The site on P53 and DNA damage-regulated protein 1 from Chlamydomonadales poses a problem of mixed chemistry. Its largely helical surface sets leucines and methionines among small residues and charged side chains, so a binder must cover nonpolar patches while accommodating their polar neighbours. All structures and binding outcomes here come from scoring computer-modelled complexes, not from measurement.

The target sequence: MGTTMLKLQDALSETERLGERFLDVRAQMVALDKQRQENREALTAVRKQQDDKVWLQRGSTGLWKLPKQRAIEHLEQDQKHIDQQLDELTRELKKLTALLADKGAGPAVGPGMLNAMLHLRDTEAERDSDDEDD

The starting design, a 66-residue minibinder with three helices: MSFLEELIEVVKEVISKGDPIKIYVLEQFLYEELEKTEDEEDKEIIKELLKQLEKARKKIEKKINQ

Each variant is compared with the working design, the best so far, which at first is the starting design.

## Y24Q

Binder Y24, on helix 2, lies against target A105 and G106. With glutamine there, the variant ranks about the same and is not kept. Q24 touches target G104 instead, suggesting that the aromatic ring is dispensable here.

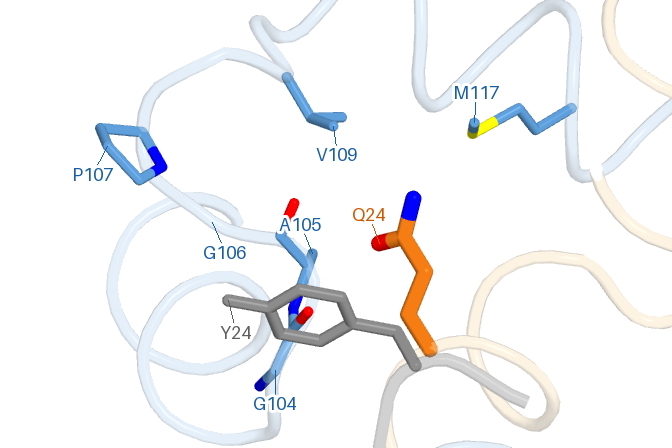
Y24Q near target G104, A105 and G106, with the old side chain gray, the new one orange and target residues blue. Here and below, any dashes link polar atoms that lie close in one sampled model; the discussion ignores those that don't recur across predictions.

## E6V

On binder helix 1, E6 rests against target M5. Valine ranks lower, and the model cannot place the variant reliably. Although nonpolar like methionine, valine is short and beta-branched, so it may reach less well or unsettle the helix.

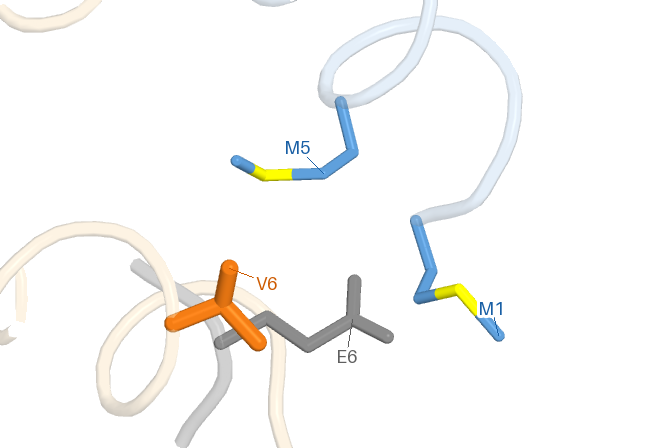
E6V with target M1 and M5.

## V25I

Binder V25, on helix 2, contacts target L12. Lengthening it to isoleucine leaves the ranking essentially unchanged, and valine stays. I25 reaches target T15 and K103 as well as L12, but the extra contact brings no evident benefit.

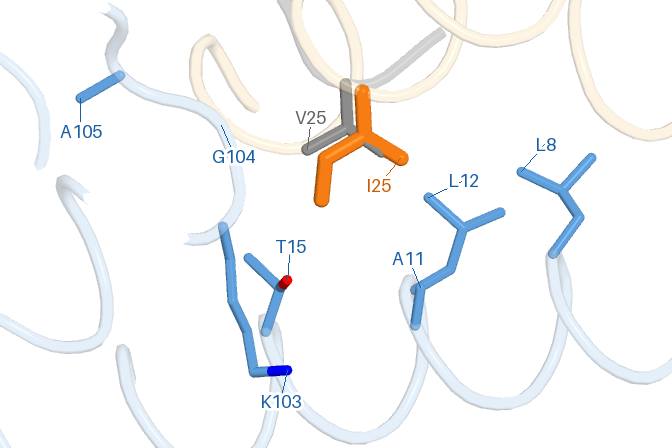
V25I among target L12, T15 and K103.

## I64K

Near the end of binder helix 3, I64 meets target M113, M117 and L120. Lysine makes the design less likely to bind, by the model, and leaves its placement uncertain. A charged amine is probably a poor partner for this greasy patch.

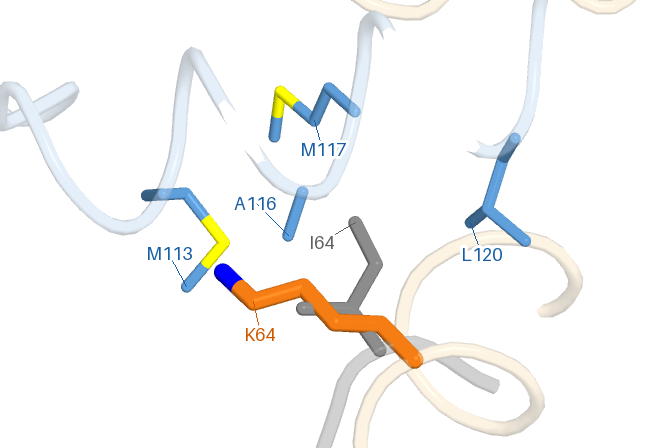
I64K laid onto the earlier design's pose, beside target M113, M117 and L120.

## V25N

Asparagine replaces binder V25, the neighbour of target L12. This variant ranks far worse, with no dependable binding arrangement. Since isoleucine is tolerated, polarity is the likelier problem: an amide gives up water here and gets no hydrogen bond from leucine.

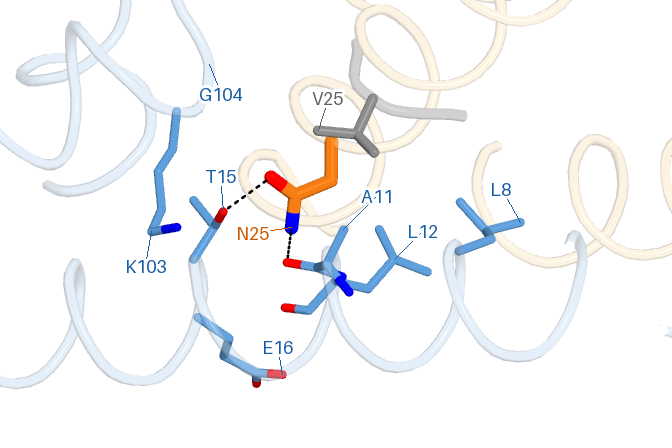
V25N near target L8, L12 and T15.

## Q52M

Binder Q52, on helix 3, has no persistent contact with the target. Methionine scores about level and is not adopted. It finds no partner either, so its nonpolar surface seems to go unused.

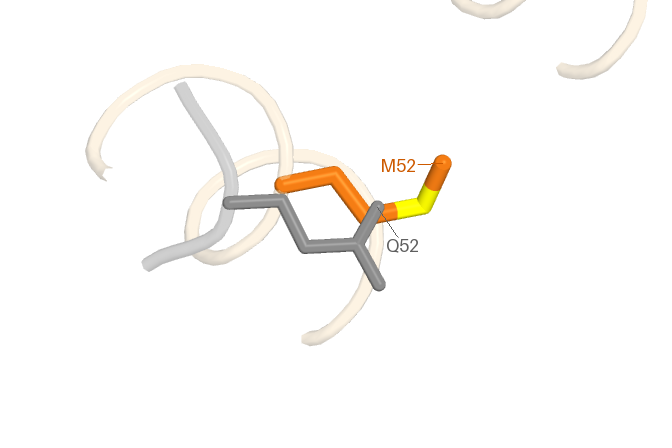
Q52M, with no target residue close enough to draw.

## E6I

Isoleucine takes the place of binder E6, which touches target M5. The variant is inferior by the score, and its docking is uncertain. Both beta-branched replacements lose ground, perhaps because glutamate offers better helix propensity and a flexible stem with a water-friendly tip.

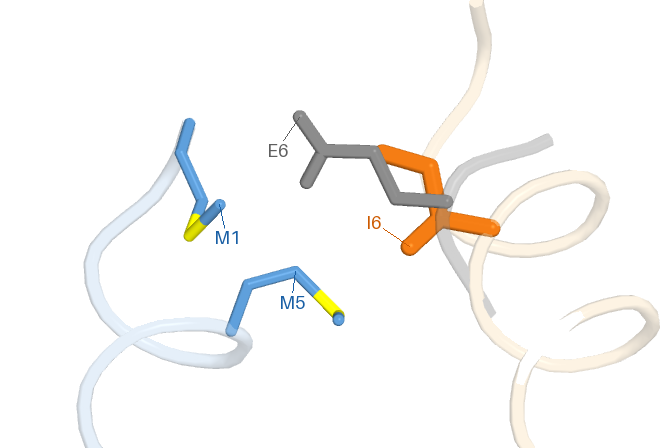
E6I with target M1 and M5.

## L7R

Binder L7, also on helix 1, makes a nonpolar contact with target M5. Arginine ranks much lower, and the model settles on no convincing complex. The likely cost is a bulky, charged group where two hydrophobic side chains had met.

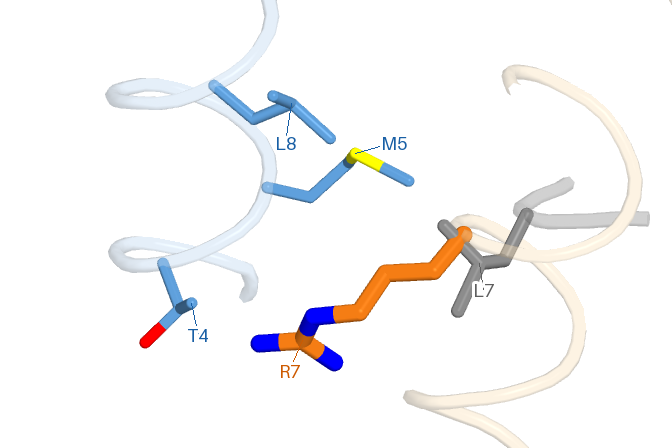
L7R near target T4, M5 and L8.

## K62N

Binder K62, on helix 3, does not consistently touch the target. Asparagine makes no appreciable difference to the ranking and is set aside. N62 also lacks a steady partner, while binder I21 trades target L118 for L100, a distant shift with no obvious explanation.

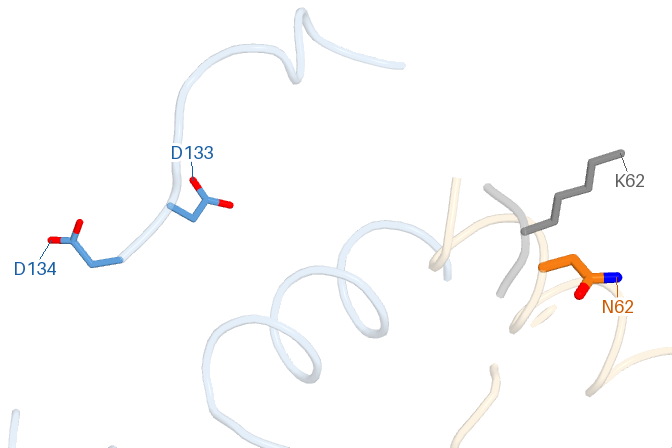
K62N with target D133 and D134.

## E33D

Binder E33, on helix 2, only grazes target T4. Shortening it to aspartate ranks worse and leaves the binding geometry in doubt. So faint a contact hardly explains this, though aspartate's lower helix propensity may contribute.

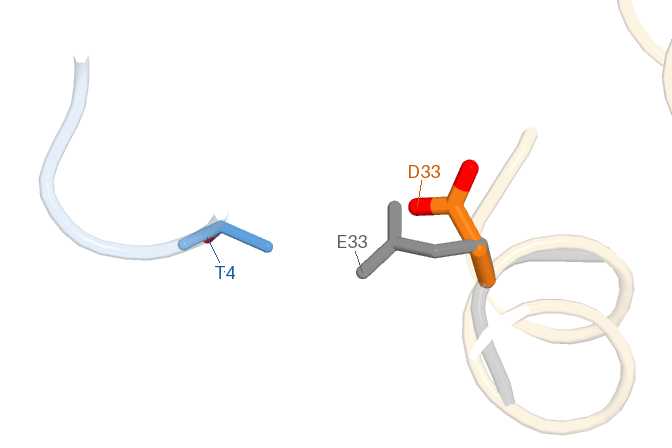
E33D laid onto the earlier design's pose, beside target T4.

## E54D

The same shortening is applied to binder E54, on helix 3, which has no lasting target contact. The ranking holds about steady, and the mutation is not retained. D54 remains unengaged, and binder I21 loses target L114 and L118 without apparent penalty.

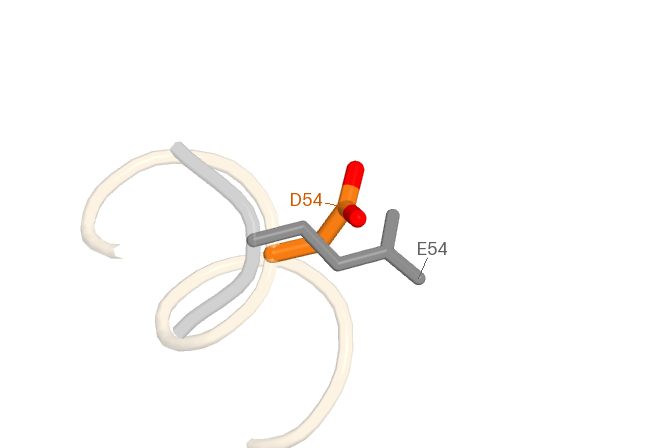
E54D, with no target residue within drawing range.

## I64H

Histidine replaces binder I64 opposite target M113, M117 and L120. The modelled interaction gets weaker, and no trustworthy pose emerges. Taken with lysine, this suggests that the patch prefers hydrocarbon to polar nitrogen-bearing groups.

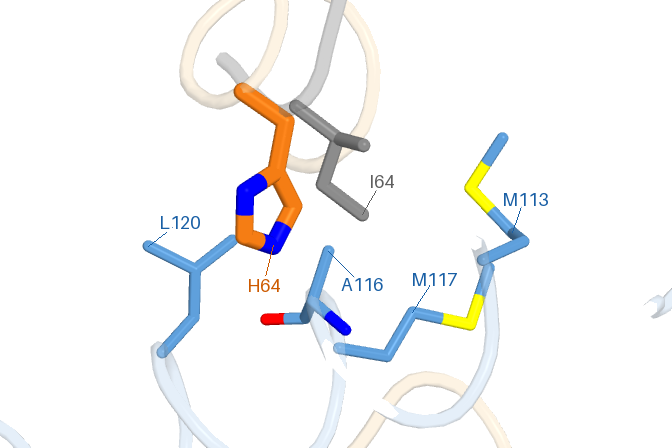
I64H laid onto the earlier design's pose, beside target M113, M117 and L120.

## F29R

Binder F29, on helix 2, covers target T4 and L8. With arginine, the design is far inferior by the score and cannot be positioned with confidence. Arginine is large too, but its charged end probably cannot stand in for a nonpolar ring against leucine.

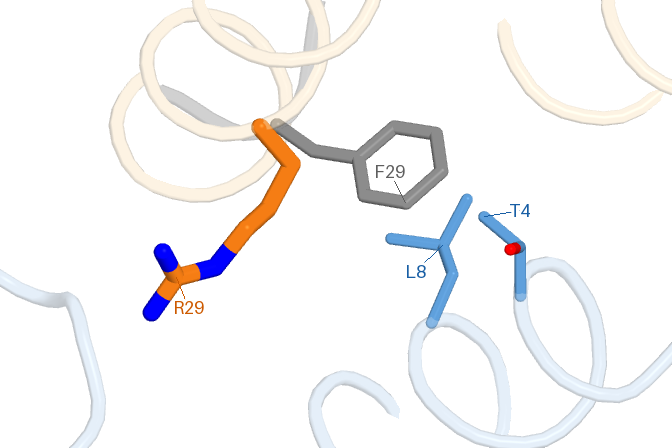
F29R laid onto the earlier design's pose, beside target T4 and L8.

## K22L

On binder helix 2, K22 lies along target L12 and E16 and forms a salt bridge with the latter. Leucine ranks higher, and K22L becomes the working design.

L22 keeps both neighbours and adds target T15, while binder K17 takes over the salt bridge to E16. Binder I21 gains target A108 but loses T15 and L118, binder Y24 gains target P107, and binder I64 loses target M117. Plausibly, leucine covers L12 and T15 better while the charge pairing survives next door.

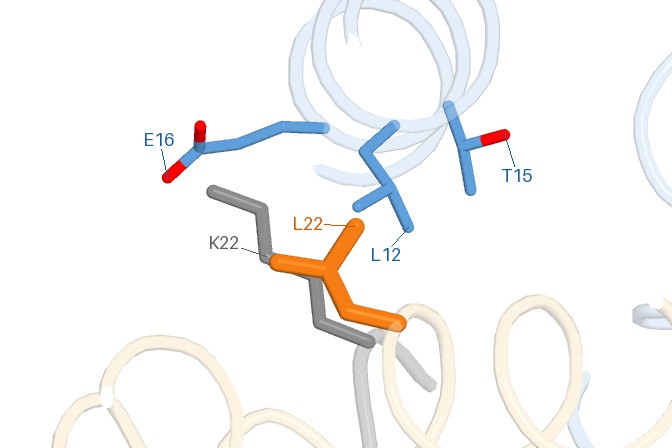
K22L with target L12, T15 and E16.

## V25A

In the K22L working design, binder V25 touches target L12, T15, K103 and A105. Trimming it to alanine makes the modelled interaction stronger, and the mutation is carried forward.

A25 merely brushes target L12, T15, K103 and G104, but binder I21 gains target G19, A105 and V109. A small, helix-favoring residue may let helix 2 seat better. Isoleucine and asparagine were tested before K22L, so the comparison is imperfect, but all three fit a position where being nonpolar matters more than bulk.

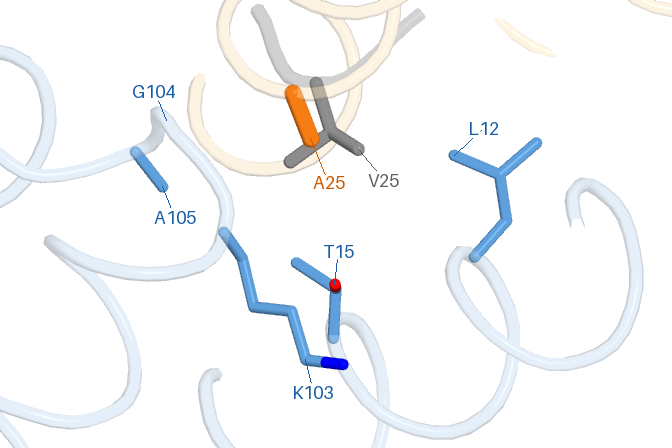
V25A among target L12, T15, K103 and G104.

## I21F

In the K22L+V25A working design, binder I21 on helix 2 contacts target G19, A105, A108, V109 and M117. Phenylalanine ranks far better and is kept.

F21 retains all those partners and also reaches target F22, L23 and L100. The ring appears to fill a hydrophobic pocket that isoleucine only partly occupies, with room afforded by target G19's lack of a side chain. Whether the gain depends on the two earlier mutations is untested.

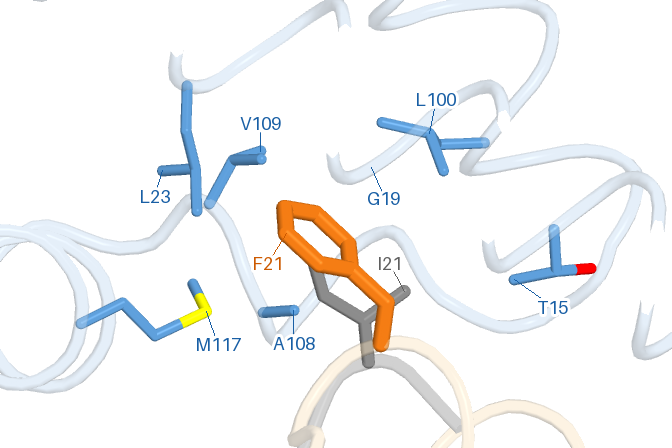
I21F among target G19, L23, L100, A108, V109 and M117.

## What this target wants

The best design overall is I21F+K22L+V25A, which ranks far above the start and has a confidently predicted interface.

Its sequence: MSFLEELIEVVKEVISKGDPFLIYALEQFLYEELEKTEDEEDKEIIKELLKQLEKARKKIEKKINQ

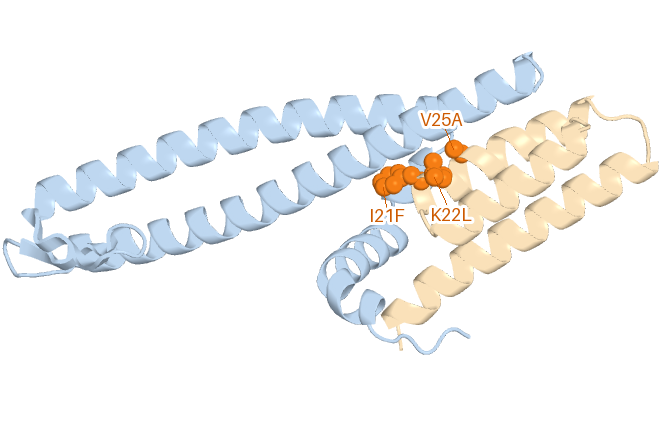
The final complex, with the target pale blue, the binder pale orange and side chains that differ from the start as orange spheres.

The predictions favor an interface centred on binder helix 2: a large aromatic at 21 for the pocket lined by target F22, L23, L100 and V109, leucine at 22 against target L12 and T15, and a small nonpolar residue at 25. Binder K17 supplies the countercharge to target E16, although binder D19 sits close to that same acid, a possible repulsion left untested.

On the flanks, the model favors hydrophobic side chains at binder 7 for target M5, at 29 for target T4 and L8, and at 64, which ends up against target A116. Binder positions 24, 52, 54 and 62 tolerate the one mutation tried at each. The changes to avoid, by these predictions, are charged or polar residues at binder 7, 25, 29 and 64, beta-branched replacements for E6, and aspartate in place of E33.